The target, an 8-oxo-dGTP diphosphatase from Bacillota, poses a problem of mixed chemistry. Its largely helical site sets leucine, isoleucine, proline and tryptophan among charged and polar side chains, so a binder must cover nonpolar surface without stranding groups that need water or a polar partner. The binder is a 116-residue nanobody.

Target sequence: MKSSNKIVVALKGVIVNEGRVLIVQRAKEDKIGGGTWECVGGKIEFGEELESALLREIKEEVGLSVTVEKLLYATTFKTDPTRQVVILTYLCSSDSSNAILSKEHSSFKWATKEQLRLLLSPEIITDFEKNNVFSIEVLN

Starting design: EVQLVESGGGLVQPGRSLTLSCAASGFTSSRYSMGWYRQAPGKQRELVAAIINGATTYADSVKGRFTISRDNAKNSIYLQMNSLRPEDTALYYCAAIDRDVTDLYWGQGTQVTVSS

A model of the two together, with the target as the first chain:
């Protein structure tokens, strides 16, 4: 039987507090990408508005209430021959740095630009460079 | 104490090559990423190349000309810089980060000058 192709939409936040970006480390035992660092976010659920979905994911994953400022970029890639992910990455601001992790992640870091470039995956860094994320005013 | 020591910088003519070395010591964990940054006079420090979790990444301005490599037995990384251009002139820094503690360490830098 032929499997169907699907497209999944995920939302990510570049969450800034005092010039640093919040990143989270996937649980080390995770079969897919265990121990890697990424921005906070997750998949949209059917019927959700984009910013509401992002706010829900941020609250669930790190316990923060943030302001969604603007869309920074969109990108897409395949995770396998039949699954495509579209990622929408938003600039977010937080008045608090008091993150509270969910069980999905082992650690968090409020990272400087230099730390981001050595911690985030090369794919994420390529997208950040291509879309001038490191040049935004609140990081400089 | 973590230490990063760069070497191999110098003055070279355009089109020539240099190899930079960075020796690392003092890490208590084997889980660290390393890379090369550079800073030209009056400019912000920029990433040149890095090895993160075994994967390499390069700045667009050096792709195809520069190659980063790592020798785990010597706790060292190298930057092979081919087809050097005047705009590659900068102070080159070795950088390392422990991926779990996330402390970022820098070397003192080695100067590369590309000029006729």
């Amino acid at each position: 039987m032929k499997s169907s192709n699907k497209i999944v939409v995920a939302l990510k936040g570049v969450i800034v507090n005092e010039g640093r970006v919040l990143i989270v480390q996937r649980a080390k035992e995770d079969k897919i990408g265990g121990g890697t660092w990424e921005c906070v976010g997750g998949k949209i659920e059917f019927g959700e508005e984009l910013e509401s979905a992002l706010l829900r994911e941020i609250k669930e994953e790190v316990g923060l209430s943030v302001t969604v400022e603007k869309l920074l970029y969109a990108t897409t890639f395949k995770t396998d021959p039949t699954r495509q992910v579209v990622i929408l990455t938003y600039l977010c601001s937080s008045d608090s740095s008091n993150a509270i992790l969910s069980k999905e992640h082992s650690s968090f870091k409020w990272a400087t630009k230099e730390q981001l470039r050595l911690l985030l995956s090369p794919e994420i860094i390529t997208d950040f460079e291509k879309n001038n994320v490191f040049s935004i005013e609140v990081l400089n | 104490e973590v230490q990063l020591v760069e070497s191999g910088g110098g003055l070279v003519q355009p089109g020539r090559s240099l190899t930079l070395s960075c020796a690392a010591s003092g890490f208590t964990s084997s889980r660290y990423s390393m890379g090369w940054y550079r800073q030209a006079p009056g400019k912000q420090r920029e990433l040149v190349a890095a090895i993160i979790n075994g994967a390499t990444t390069y700045a667009d301005s050096v792709k195809g000309r520069f190659t980063i490599s790592r020798d785990n037995a010597k706790n060292s990384i190298y930057l092979q810089m081919n087809s050097l251009r005047p705009e590659d002139t900068a102070l080159y820094y070795c950088a390392a980060i422990d991926r779990d503690v996330t402390d970022l360490y820098w070397g003192q830098g080695t100067q590369v000058t590309v000029s006729s």

Numbering is sequential along each chain and follows no antibody scheme. Every effect comes from comparing predicted interfaces, so structures and outcomes alike are computed rather than measured.

## Round 1: position 100

The substitution is D to Q at position 100, in CDR3, where the aspartate hydrogen-bonds to target Q25 and forms a salt bridge with target K28. The interaction between the target and this variant is predicted to suffer, and the starting design stays.

The variant cannot be placed reliably, so its contacts are unknown. Glutamine can hydrogen-bond but is longer and uncharged, which suggests that the lost charge pairing matters.

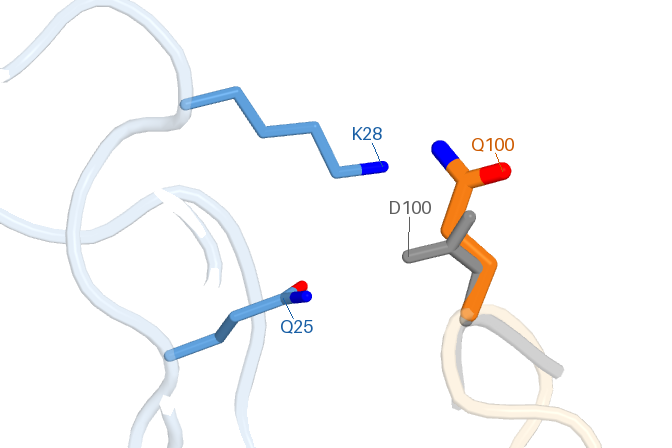
D to Q at position 100, overlaid on the earlier pose, with the old side chain gray, the new one orange, and target Q25 and K28 blue. Only one of the repeated predictions is pictured each time, with dashes for its possible hydrogen bonds; a bond that most other predictions lack is treated as absent in the text.

## Round 2: position 55

A to R at position 55 replaces a CDR2 alanine that only grazes target P122. This variant is predicted to bind the target better, and it becomes the best design so far.

R55 rests against target P122 and forms a salt bridge with target E123. Its longer reach probably helps, through packing, charge pairing or both.

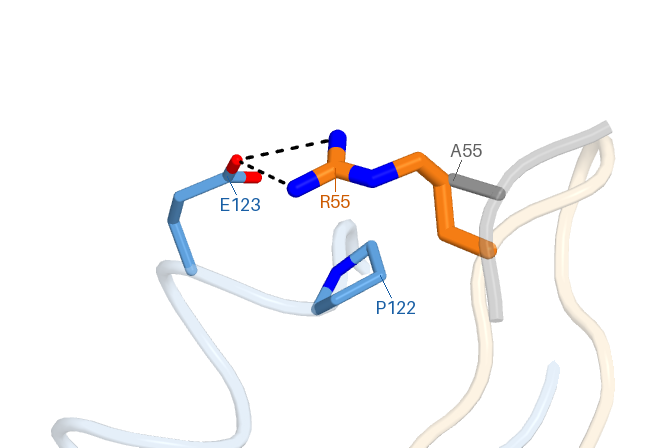
A to R at position 55, with target P122 and E123.

## Round 3: position 100

D to N at position 100 exchanges the aspartate that engages target Q25 and K28 for its amide counterpart. After this substitution, the binder is expected to show a large loss in affinity relative to the best design so far. D100 stays.

No dependable pose emerges. Asparagine nearly matches aspartate in size, so the missing negative charge, a feature shared with glutamine, is the likeliest cause.

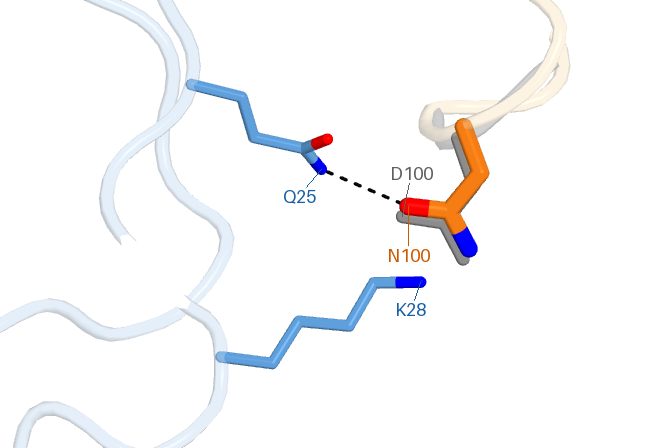
D to N at position 100, with target Q25 and K28.

## Round 4: position 95

A to I at position 95 alters the base of CDR3, where alanine lightly brushes target L118. Predicted affinity is severely compromised, and A95 is retained.

The variant's placement is too uncertain to assign contacts. A branched side chain may need more room than this position offers.

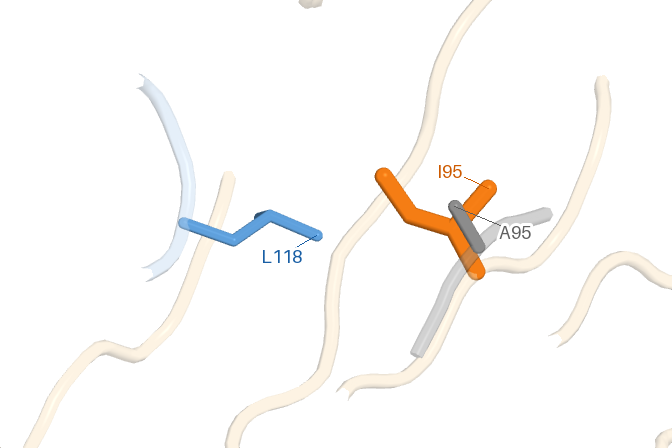
A to I at position 95, with target L118.

## Round 5: position 97

I to T at position 97 changes a CDR3 residue that lies against target Q115, L118 and L119. The modelled variant associates with the target far less readily than the best design so far, so I97 remains.

The prediction settles on no trustworthy arrangement. Threonine is smaller and carries a hydroxyl, which probably makes it a poor cover for the two leucines.

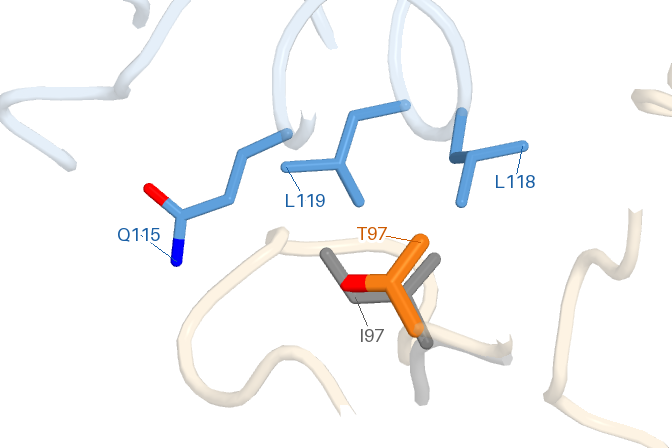
I to T at position 97, overlaid on the earlier pose, with target Q115, L118 and L119.

## Round 6: position 57

The substitution is T to Y at position 57, in CDR2. The threonine meets target P122 in the starting design and now only skims target I125. Against the target, the variant registers as a large predicted improvement on the best design so far, and Y57 is carried forward with R55.

The tyrosine lies across target P122, I125 and T126, while binder I52 gains contact with P122. A broad ring plausibly covers this helical surface more fully than threonine can.

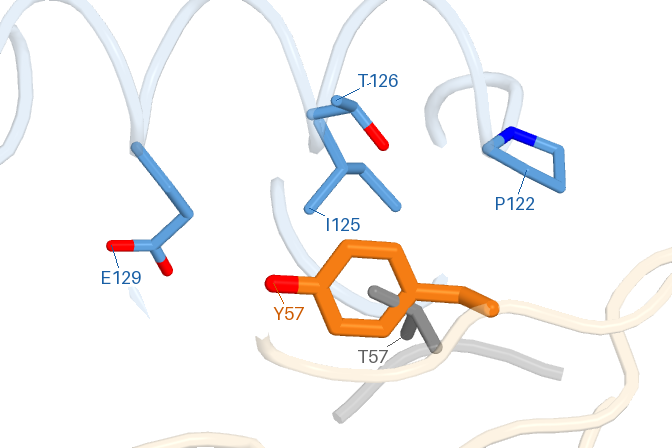
T to Y at position 57, with target P122, I125, T126 and E129.

## Round 7: position 30

S to G at position 30 removes a CDR1 side chain that has no consistent contact with the target. The predicted interaction is essentially unaffected, and S30 stays.

Glycine makes no lasting contact either, which fits a position that contributes little to the interface.

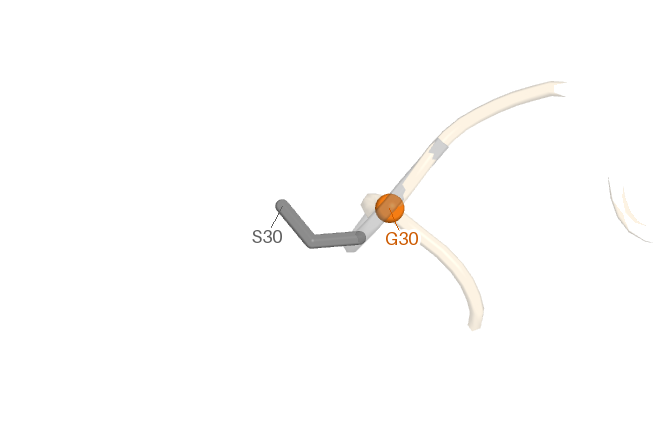
S to G at position 30, with no target residue near enough to draw.

## Round 8: position 52

I to W at position 52 replaces a CDR2 residue touching target L118 and P122. The upshot is that the variant is predicted to bind about as well as the best design so far, which keeps I52.

W52 holds no steady contact, and binder Q44 loses a hydrogen bond to target K113. New hydrogen bonds reach the target backbone, from binder R31 to G35 and from binder S33 and R99 to L118. These gains and losses may roughly cancel.

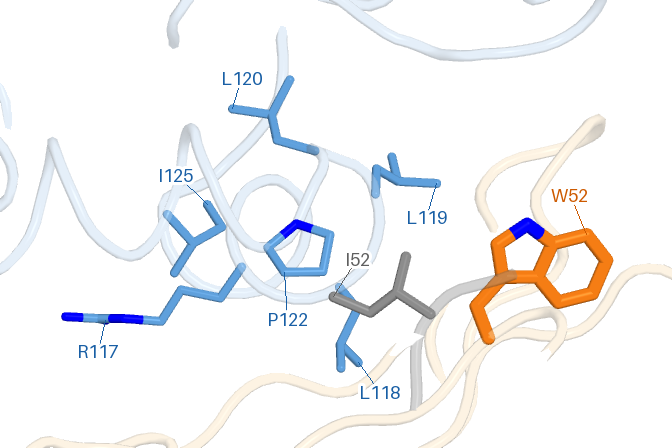
I to W at position 52, with target R117, L118, L119, L120, P122 and I125.

## Round 9: position 104

L to F at position 104 changes a CDR3 leucine resting on target E114 and Q115. With this substitution, the binder is expected to lose much affinity relative to the best design so far, and L104 is kept.

The pose shifts, and F104 meets target K31 and I32 instead. Binder Q44, I52 and T102 lose their contacts with target K113, P122 and W37, respectively. The rigid ring apparently does not fit the leucine's place.

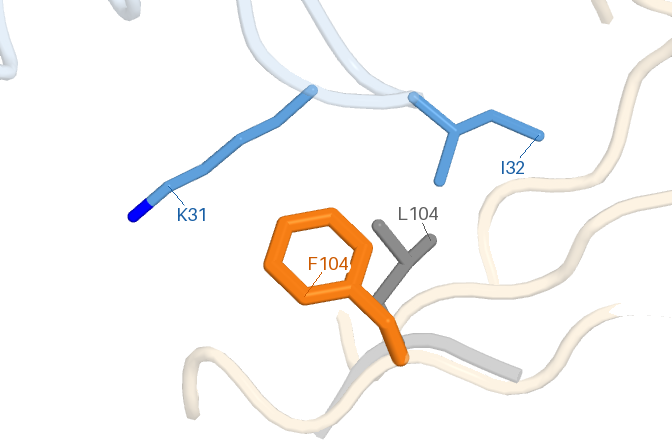
L to F at position 104, with the earlier binder overlaid on the new pose beside target K31 and I32.

## Round 10: position 50

A to L at position 50 enlarges a CDR2 residue in marginal contact with target L118. The variant's computed affinity is heavily compromised, so A50 remains.

No reliable pose is available to explain the result. As at position 95, crowding near target L118 is a reasonable guess.

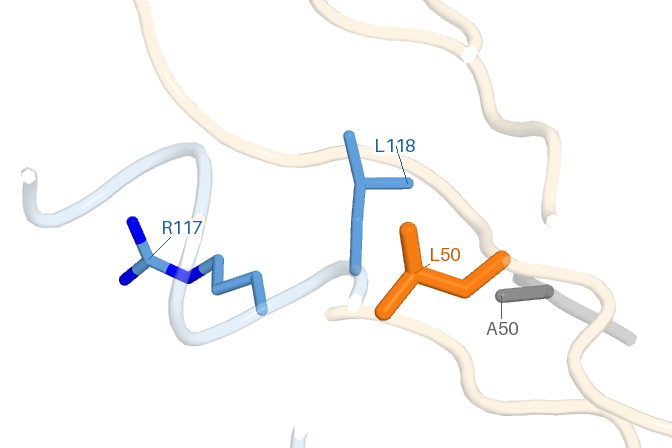
A to L at position 50, with target R117 and L118.

## Round 11: position 31

R to I at position 31 replaces a CDR1 arginine that has no persistent target contact. The variant is predicted to associate more readily than the best design so far, and I31 joins R55 and Y57.

I31 also lacks steady contact, but its neighbors engage. Binder Y32 settles against target W37 and L119, and binder S33 hydrogen-bonds to the backbone of target L118. Meanwhile, binder Q44, I52 and R99 lose contacts with target K113, P122 and W37, respectively. The benefit seems indirect, perhaps arising from a change in how CDR1 sits.

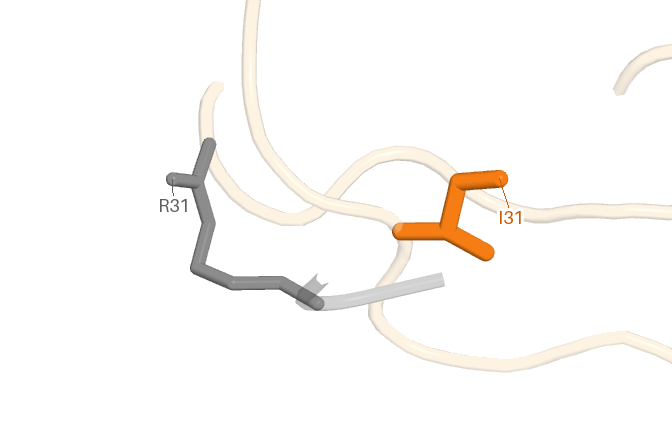
R to I at position 31, with no target residue near enough to draw.

## Round 12: position 57

Y to A at position 57 removes the ring that now covers target P122 and I125. Against the target, this variant is a predicted regression from the best design so far, and Y57 stays.

A57 still touches target P122 but no longer reaches I125. A new contact between binder I52 and target L119 apparently cannot make up for the lost coverage.

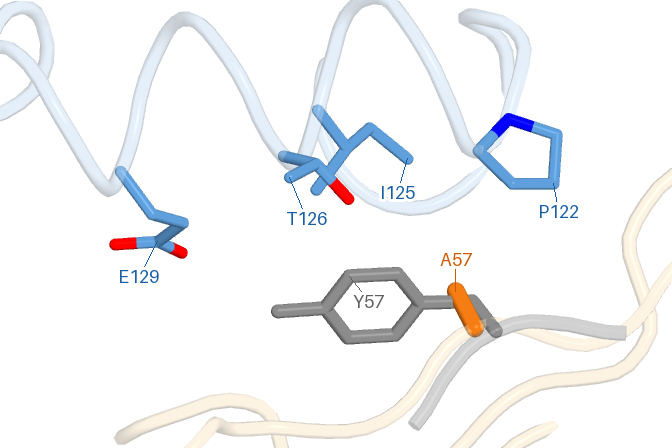
Y to A at position 57, with target P122, I125, T126 and E129.

## Round 13: position 57

Y to D at position 57 puts a carboxylate in place of the ring on target P122 and I125. The modelled interaction suffers greatly, and Y57 is again retained.

The contacts mirror the alanine variant: target P122 is kept, I125 is lost, and binder I52 gains target L119. The larger penalty therefore probably reflects charge, which is costly beside nonpolar surface and may be repelled by target E129.

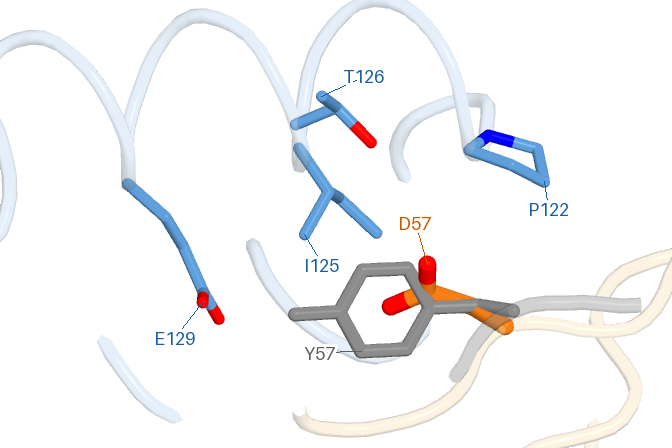
Y to D at position 57, with target P122, I125, T126 and E129.

## Round 14: position 55

R to H at position 55 replaces the arginine that leans on target P122 and pairs with target E123. This variant is predicted to bind about as well as the best design so far, which keeps R55.

H55 preserves the proline contact without the salt bridge, and binder I52 regains target P122. Packing may thus explain arginine's advantage over alanine more than charge does, although the I52 contact could be compensating.

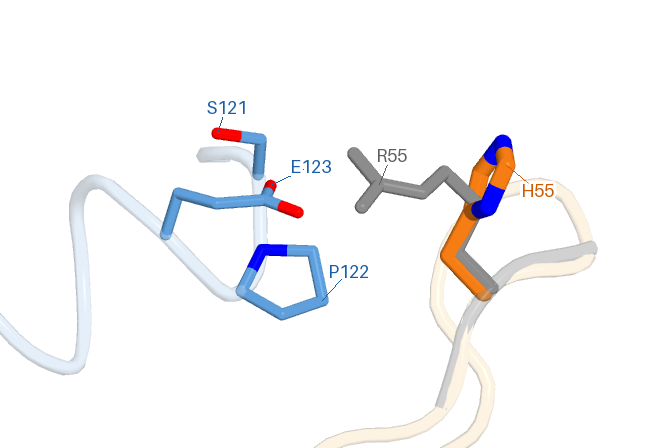
R to H at position 55, with target S121, P122 and E123.

## Round 15: position 95

A to F at position 95 places a ring where alanine just reaches target L118. After this substitution, the binder is expected to show a large drop in affinity from the best design so far. A95 stays.

F95 and binder L104 both contact target L118, and binder Y32 hydrogen-bonds to the backbone of target L119. However, binder S33 loses its packing against L118, while binder Y37 loses its hydrogen bond to the target E114 backbone and its contact with target R117. Together with the isoleucine result, this suggests that bulk here displaces valuable neighboring contacts.

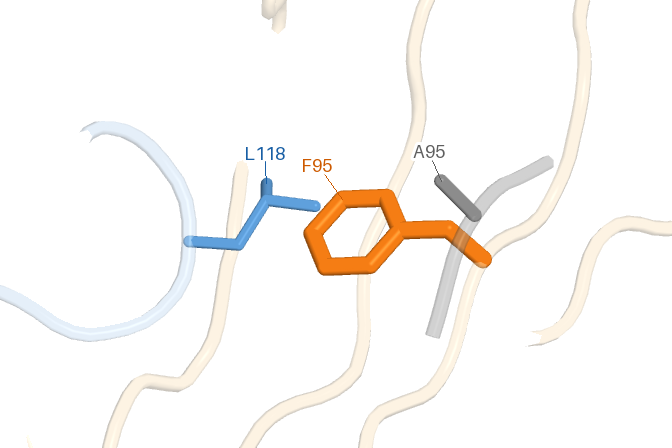
A to F at position 95, with target L118.

## The resulting design

The overall best design combines R to I at position 31, A to R at position 55 and T to Y at position 57. Its interface is modelled with confidence, and it is predicted to bind far better than the start.

Final sequence: EVQLVESGGGLVQPGRSLTLSCAASGFTSSIYSMGWYRQAPGKQRELVAAIINGRTYYADSVKGRFTISRDNAKNSIYLQMNSLRPEDTALYYCAAIDRDVTDLYWGQGTQVTVSS

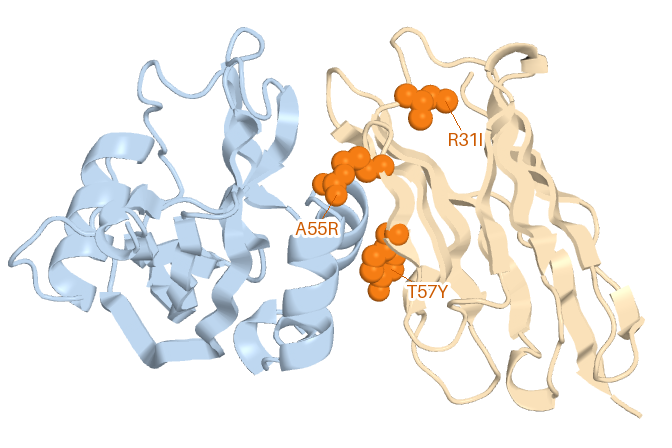
The whole final complex, with the target pale blue, the binder pale orange and the side chains that differ from the start as orange spheres.

The predictions favor closely fitted nonpolar cover for target L118 and L119, supplied by binder I97 with Y32, Y37, L47 and I52. They also favor a broad ring at binder position 57, over target P122 and I125, and a side chain at position 55 that reaches the proline, whether arginine or histidine.

Polar contacts surround this core. Binder S33 and Y37 hydrogen-bond to the target backbone, binder R45 pairs with target E114, and binder T102 bonds to target K109, although none is tested by substitution. Aspartate is preferred to either amide at binder position 100, even though its early contacts do not appear in the final interface.

The changes to avoid in the binder, according to these predictions, are added bulk at positions 50 and 95, phenylalanine in place of leucine at 104, a smaller polar residue at 97, a neutral amide at 100, and a small or acidic side chain at 57.